# Designing a nanobody against a Streptomyces disulfide reductase

The surface this nanobody covers is a largely hydrophobic stretch of β-strand, with a loop region on one side and a helix bearing charged residues on the other. It belongs to a TlpA family protein disulfide reductase from Streptomyces, and the sequence may represent only one domain. Every structure and outcome here is computed, and none comes from a binding measurement.

Target sequence: MRGKVVVVNAWASWCGPCRAEAPGLSLVHKELRGKGLRVVGVNADVSGGKARAFEKDAELLYPSLHDPQGRQLLRIPKGVVNTVGYPFTIIVDPEGRIAAARLGAIDETELKRLVVPLLPA

Starting nanobody: QVQLVETGGGLVQPGGSLRLSCAASGFNFGNYFLGWARQVPGKGLEWVSYIWLDLFPHYQDSVKGRFTISRDNAKSTVYLQMNSLKPEDTAVYYCATSREMIGDTLSRPSWGQGTQVTVSS

In silico complex, binder last:
């Protein structure tokens, strides 16, 4: 994904605010993918079955990777896995650096505020 | 309603130590970055440190190795342990919280009232 702005969205199938924010993430993904934006979900469920059901029910327009409790991809230490609040969103710039992060749900307007300044012209 | 109350400031000799505490209420502690900024006499406000869920502690260069940020989720409290204090550390220290970081700073933070730290012979 080099040269792209990547929106990394951490979520769980049991998370109400994750369901509420999902339509806005799908809309931004659809709207801006032609301008160099990619949305990638990271699902923190312990097992993947409920995550796939969530993706289908919410009609997500972007792919998710399965990362139980955020341990592998998100690198959340075992000692804090039960205190991590979902959702959260990390914005990665075209150089691969973390440019911003938002804790809690994010709507379409707020997500655009963070990502549009980072997009290639 | 976000409320942040700092304690632990005071007068200390160079080389001494202080531990600042910031008690937080009115929000979900796990969904916020927490940190410390300081107002040095005759200078603007500068960020000292911030942390999210014991993850990714960040420190300004002048305090690395001397200051340690930590949090106690059960008490909704963030701490700044300040060791090897120098006269240039004299400032009003403010606790701050935000759902968002951009670059190396917390975006649109809520602030506490501040606590005075004076490092002097």
């Amino acid at each position: 994904m080099r040269g792209k702005v990547v929106v990394v969205n951490a979520w769980a199938s049991w998370c109400g605010p994750c369901r509420a924010e999902a339509p806005g993430l799908s809309l931004v993904h659809k709207e801006l993918r032609g301008k160099g934006l990619r949305v990638v979900g990271v699902n923190a469920d312990v097992s993947g079955g409920k995550a796939r059901a969530f993706e289908k029910d919410a009609e997500l327009l972007y792919p998710s990777l399965h990362d139980p409790q955020g341990r592998q991809l998100l690198r959340i230490p075992k000692g804090v896995v039960n205190t991590v609040g979902y959702p959260f969103t990390i914005i990665v710039d075209p150089e691969g650096r973390i440019a911003a992060a938002r804790l809690g749900a994010i709507d379409e307007t707020e997500l655009k505020r963070l990502v549009v300044p980072l997009l290639p012209a | 309603q976000v409320q942040l109350v700092e304690t632990g400031g005071g007068l200390v000799q160079p080389g001494g130590s202080l531990r600042l505490s910031c008690a937080a209420s009115g929000f979900n502690f796990g969904n916020y970055f927490l940190g410390w900024a300081r107002q040095v006499p005759g200078k603007g406000l500068e960020w000292v440190s911030y942390i999210w869920l014991d993850l990714f502690p960040h420190y300004q260069d002048s305090v690395k190795g001397r200051f340690t940020i930590s949090r106690d989720n059960a008490k909704s409290t963030v701490y700044l342990q300040m060791n090897s204090l120098k006269p240039e550390d004299t400032a009003v220290y403010y606790c701050a919280t935000s759902r968002e970081m951009i670059g190396d700073t917390l975006s649109r933070p809520s602030w506490g009232q501040g606590t005075q730290v004076t490092v002097s012979s």

Numbering runs sequentially along each chain and follows no antibody scheme. Mutations always refer to the binder, and each trial modifies the working design, the best one so far.

At the start, the binder's CDR3 makes backbone hydrogen bonds along the target strand from Ala99 to Leu103, while its Glu100 and Arg108 form salt bridges. Phe33 in CDR1 and Trp52 in CDR2 meet at target Leu103, and other CDR2 residues reach the target loop around Pro77.

## Trial 1: N31R + E100P + G103S

Predicted affinity falls sharply, and the starting design stays. The variant cannot be placed reliably on the target. Binder Glu100 normally forms salt bridges with target Arg102 and Arg113; proline removes that charge and constrains the backbone, a plausible cause. However, binder Asn31, which grazes target Gly85, and Gly103, which hydrogen-bonds to the target Ala99 backbone, change too.

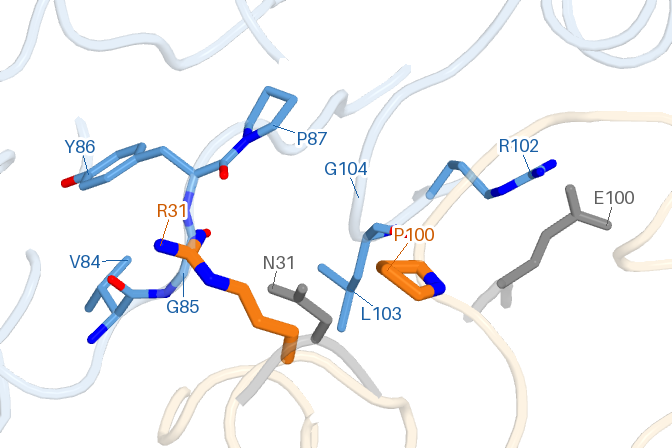
E100P and N31R are laid onto the earlier pose near target Gly85, Arg102 and Leu103, with old side chains gray, new ones orange and target residues blue. Each close-up shows one of several predicted models, with close polar atoms joined by dashes; the text counts only contacts that most of the models share.

## Trial 2: D54E + R99K + M101V

Predicted affinity rises, and this becomes the working design. Binder Lys99 and Val101 keep the backbone hydrogen bonds to target Leu103 and Ala101. Lys99 gives up arginine's additional hydrogen bonds but also avoids its close approach to the positive target Arg102. Reduced repulsion may help, as may valine's preference for a strand conformation, though neither is tested alone. Binder position 54 makes no lasting contact before or after, and Leu55 loses touch with target Val80.

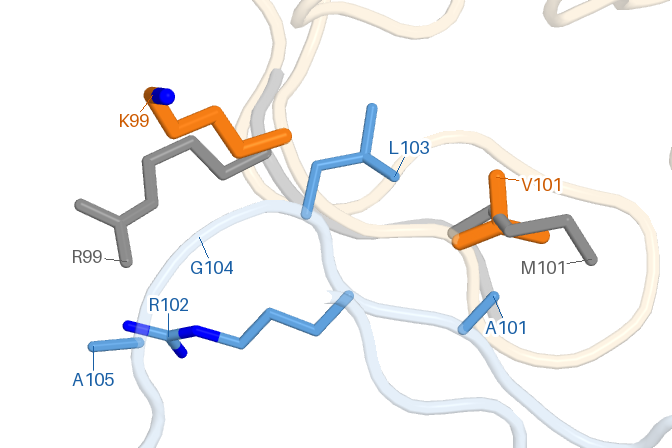
R99K and M101V are shown beside the target segment from Ala101 to Ala105.

## Trial 3: F33M + L55R + I102V

This combination lowers predicted affinity and is dropped. Binder Met33 still contacts target Ala101 and Leu103, and Arg55 gains contacts with target Arg75 and Pro77, including a hydrogen bond to the Arg75 backbone. The shorter binder Val102, however, only brushes target Leu114, against which isoleucine rests. Poorer hydrophobic fit at 33 or 102 may outweigh the added contacts.

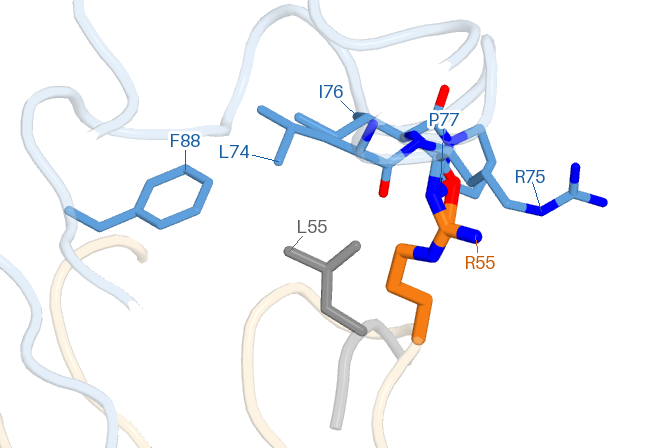
L55R is shown with target Arg75, Ile76 and Pro77.

## Trial 4: K99Y + I102M + R108K

Predicted affinity drops steeply, so the working design stands. No dependable binding pose emerges. The mutations put a ring on the binder residue that pairs with target Leu103, reshape the side chain against target Leu114, and alter the salt-bridge partner of target Glu110. Any of them could be responsible.

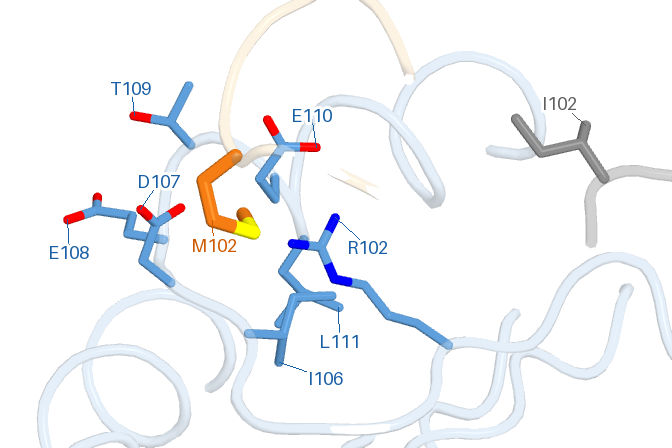
I102M is laid onto the earlier pose near target Arg102, Ile106 and Glu110.

## Trial 5: W52L

This mutation brings a large fall in predicted affinity and is discarded. Binder Trp52 lies against target Phe88 and Leu103, whereas the leucine variant has no convincing placement. Leucine is hydrophobic too, which suggests that this patch needs the breadth of the indole ring.

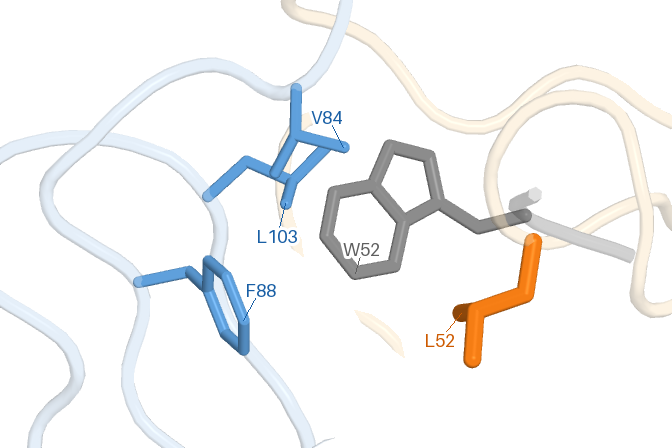
W52L is shown with target Val84, Phe88 and Leu103.

## Trial 6: F33L

Predicted affinity falls a long way, and Phe33 stays. The binder's phenylalanine spans target Ala101 and Leu103, but leucine reaches only Leu103. Binder Val101 gains contact with target Ala101, apparently without making up for the missing ring.

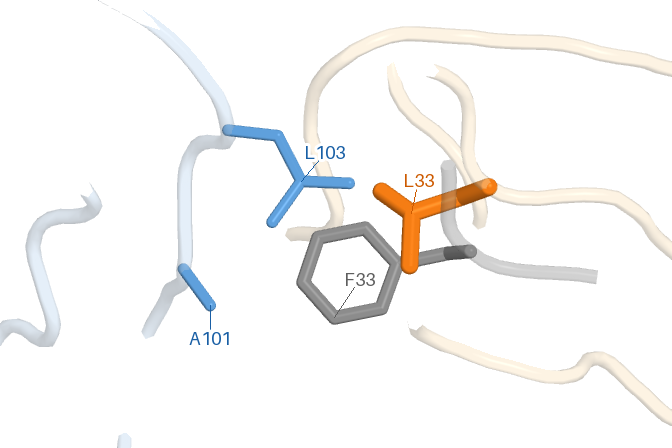
F33L is shown with target Ala101 and Leu103.

## Trial 7: L53W + K99F + I102Y

The result is a steep fall in predicted affinity, and none of these is kept. Larger aromatic side chains replace binder residues that contact target Val84, Leu103 and Leu114, and the pose becomes uncertain. Crowding is a reasonable guess, but it cannot be traced to one position.

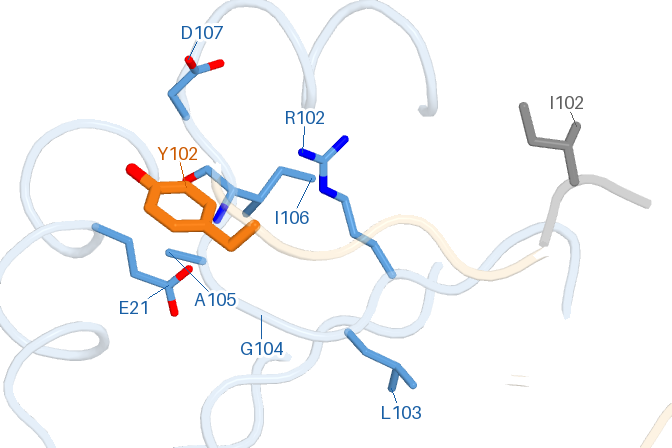
I102Y is laid onto the earlier pose near target Glu21, Arg102 and Ile106.

## Trial 8: G30R + L55G + G103D

Predicted affinity falls heavily, leaving the working design unchanged. No reliable complex is modelled. Beforehand, binder Gly30 only skims target Thr83, Leu55 has no persistent contact, and Gly103 bonds to the target Ala99 backbone. Removing and adding glycines could alter the shapes of the binder's loops, but the contacts do not identify a cause.

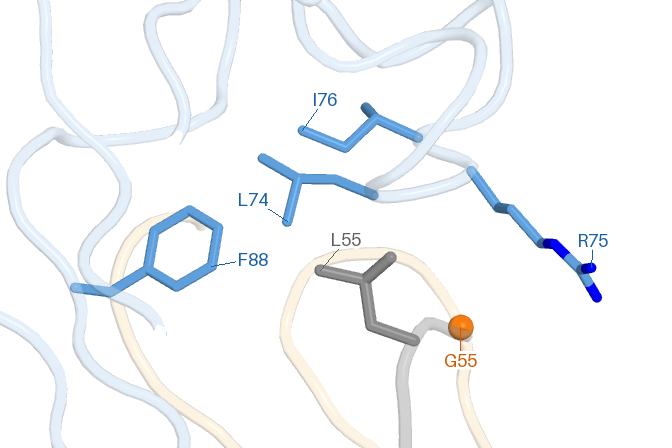
L55G is laid onto the earlier pose near target Leu74, Arg75 and Ile76.

## Trial 9: F33S + K99P + G103L

A large fall in predicted affinity rules this set out. The variant finds no credible pose. Serine removes the binder's ring over target Ala101 and Leu103, and proline at binder position 99, lacking a backbone NH, may disturb pairing with target Leu103. These likely costs obscure any effect of G103L.

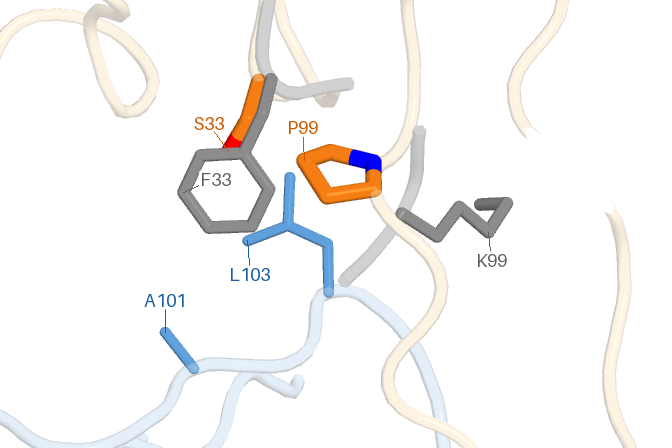
K99P and F33S are laid onto the earlier pose beside target Ala101 and Leu103.

## Trial 10: K99W

Predicted affinity falls sharply, so Lys99 is retained. Its backbone hydrogen bond to target Leu103 gives way to an unresolved pose. With this mutation isolated, it appears that a bulky ring does not fit where the binder's flexible lysine or arginine does. That agrees with the trials containing K99Y and K99F.

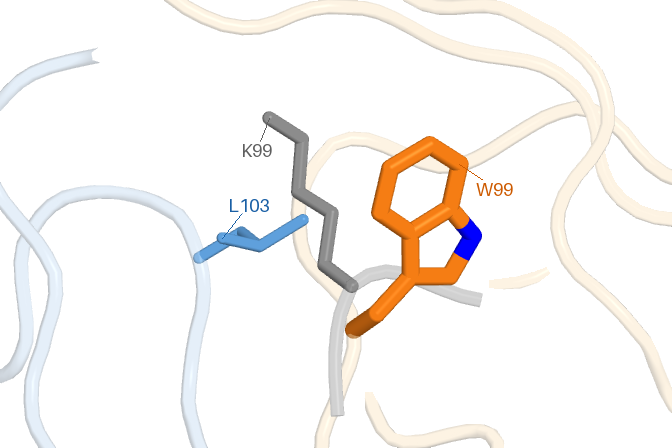
K99W is shown with target Leu103.

## Trial 11: Y32R

Predicted affinity is essentially unchanged, and the working design keeps Tyr32. At this binder position, tyrosine and arginine both only graze target Leu103. Such a marginal contact probably explains why very different chemistry is tolerated.

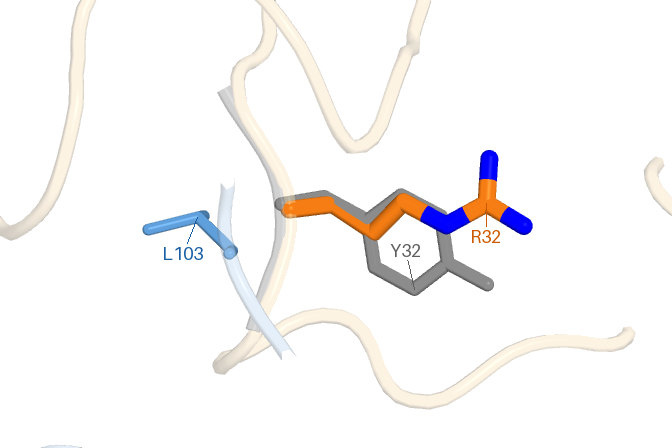
Y32R is shown with target Leu103.

## Trial 12: F33I

With isoleucine here, predicted affinity falls greatly, and Phe33 remains. Like leucine, binder Ile33 keeps target Leu103 but loses Ala101. Binder Trp52 and Val101 pick up target Ala101, and Leu53 reaches target Phe88, yet the design does not recover. The flat phenyl ring seems to fill this space better than either branched side chain.

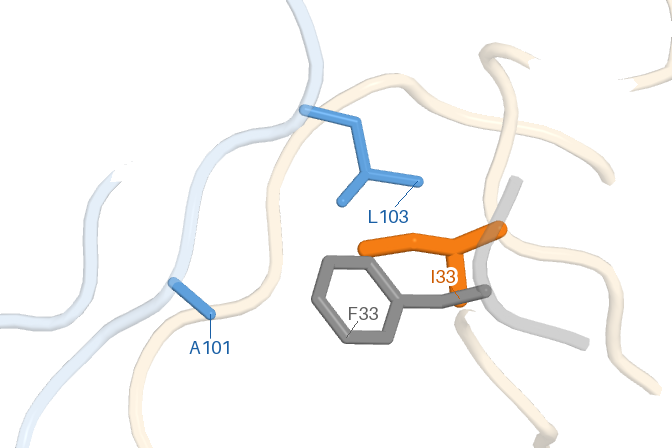
F33I is shown with target Ala101 and Leu103.

## Trial 13: F56Y

Predicted affinity holds about level, so the mutation is not adopted. Binder Phe56 has no stable contact in this design, while tyrosine lies against target Ile98. A new contact evidently need not bring a net gain.

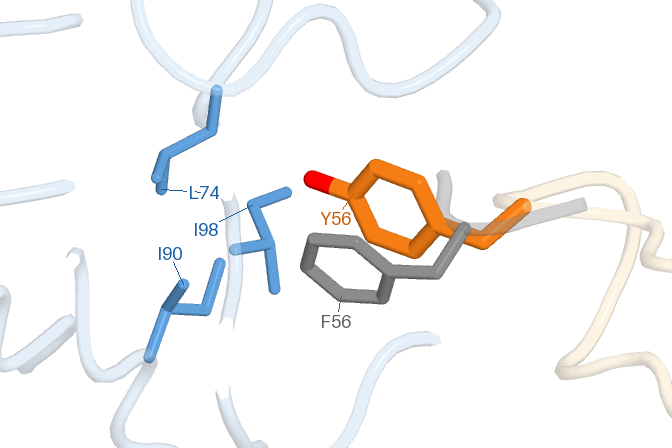
F56Y is shown with target Leu74, Ile90 and Ile98.

## Trial 14: L55N

Predicted affinity rises, and Asn55 joins the working design. Leucine has no lasting contact at this point, whereas asparagine rests against target Pro77, as does the neighboring binder Phe56 afterward. Asparagine is polar and suits tight turns, so it may help CDR2 settle beside the target loop.

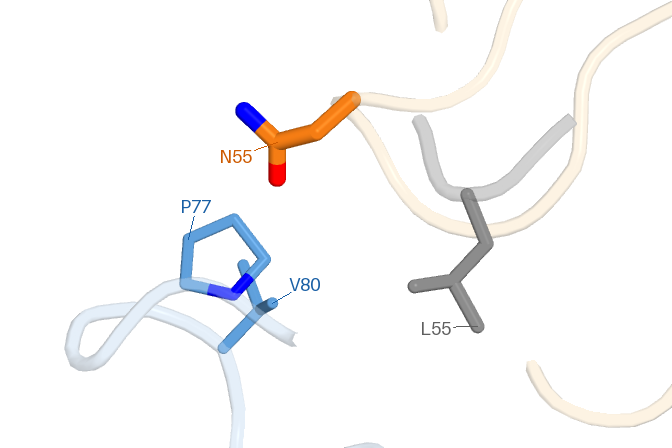
L55N is shown near target Pro77 and Val80, with the old binder laid onto the new pose.

## Trial 15: F56Y

Alongside Asn55, this mutation leaves predicted affinity about the same, and Phe56 stays. The binder trades its ring contact with target Pro77 for a hydrogen bond to the backbone of target Leu74. The two interactions may be of similar value.

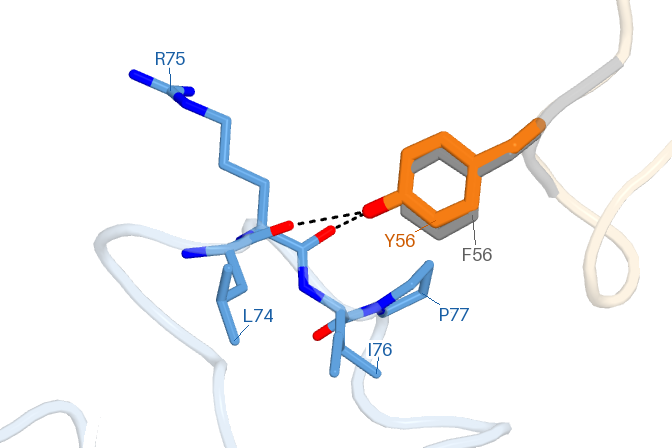
F56Y is shown with the target segment from Leu74 to Pro77.

## Trial 16: P57I + G103R + S107T

Predicted affinity rises, and all three mutations are carried forward. Binder Arg103 keeps the backbone hydrogen bond to target Ala99, lies against that residue, and adds a salt bridge to target Asp93. This is an attractive explanation, though it is not isolated, and it shows that position 103 need not be glycine.

Binder Ile57 and Thr107 make no steady contacts, but losing the proline may let CDR2 adjust. Binder Leu53 gains target Ile76 and Val80, while Phe56 leaves target Pro77. In CDR1, Asn31 gains a hydrogen bond to the target Gly85 backbone.

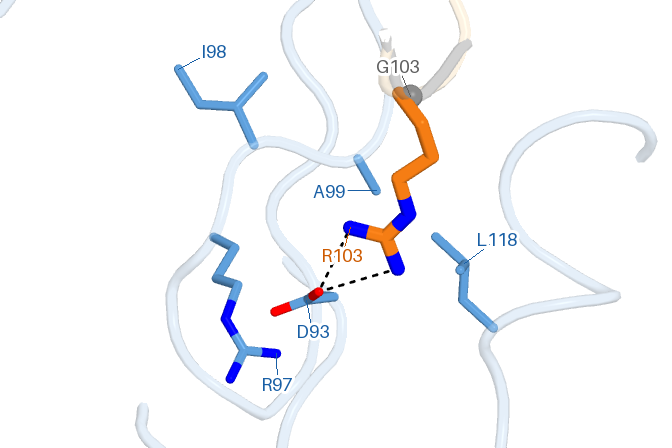
G103R is shown with target Asp93, Arg97, Ala99 and Leu118.

## Trial 17: L53T

Threonine raises predicted affinity and enters the working design. Binder position 53 gives up target Ile76, Val80 and Val84 for Pro77. Meanwhile, binder Glu54 loses target Val80, Asn55 loses target Pro77, and Phe56 settles against target Ile90 and Ala101. The smaller side chain may let CDR2 shift so that this ring reaches the hydrophobic strands.

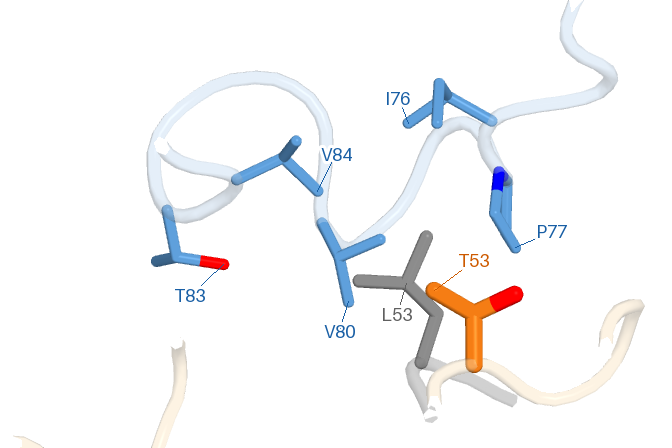
L53T is shown with target Ile76, Pro77, Val80 and Val84.

## Trial 18: Y32I + T53Y + R108G

Predicted affinity falls markedly, and the variant is set aside. Binder Tyr53 contacts target Ile76, Pro77, Val80 and Val84 and hydrogen-bonds to the target Leu74 backbone, but binder Phe56 loses target Ile90 and Ala101. Binder Gly108 gives up the salt bridge to target Glu110, while Ile32, like tyrosine, only brushes target Leu103. The displaced ring and the lost salt bridge are both plausible causes.

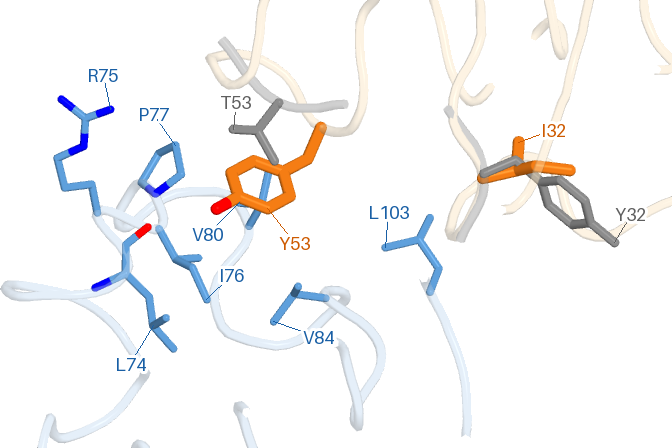
T53Y and Y32I are shown with target Leu74, Ile76, Pro77, Val80, Val84 and Leu103.

## The final design

The best design comes from trial 17 and carries L53T + D54E + L55N + P57I + R99K + M101V + G103R + S107T. Its predicted affinity is far above that of the start, and its interface is modelled with confidence.

Final nanobody: QVQLVETGGGLVQPGGSLRLSCAASGFNFGNYFLGWARQVPGKGLEWVSYIWTENFIHYQDSVKGRFTISRDNAKSTVYLQMNSLKPEDTAVYYCATSKEVIRDTLTRPSWGQGTQVTVSS

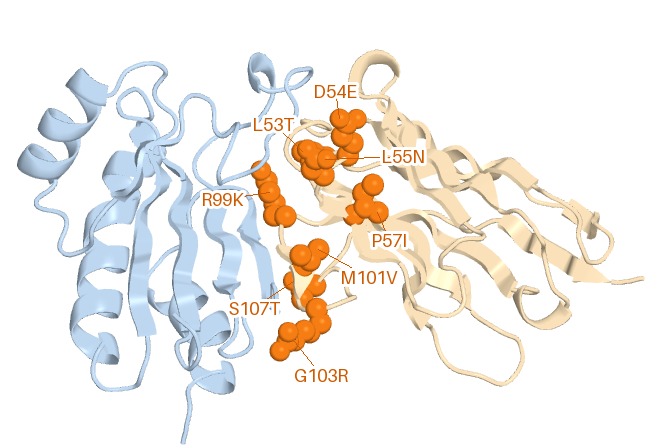
The whole final complex is shown with the target pale blue, the binder pale orange, and side chains that differ from the start as orange spheres.

## What this target wants from a binder

The predictions favor aromatic side chains over the hydrophobic center: binder Phe33 on target Ala101 and Leu103, and binder Trp52 on target Ile76, Val84, Phe88 and Leu103. Binder Phe56 extends this cover to target Ile90 and Ile98. Beside the target loop they favor small polar residues, with binder Thr53 against target Pro77 and binder Asn55 finally hydrogen-bonded to the target Arg75 backbone.

They also favor a CDR3 whose positions 99, 101 and 103 pair through the backbone with target Leu103, Ala101 and Ala99, and whose Ile102 covers target Leu114. Complementary charges surround this strand: binder Glu100 with target Arg102 and Arg113, binder Arg103 with target Asp93, and binder Arg108 with target Glu110. The support for these side chains is less direct, since they change only in combinations.

The clearest things to avoid are aliphatic replacements for the rings at binder positions 33 and 52, and a bulky ring at 99. More tentatively, the predictions disfavor proline in the pairing strand and large aromatics at 53, where extra contacts may come at the cost of a neighbor's fit.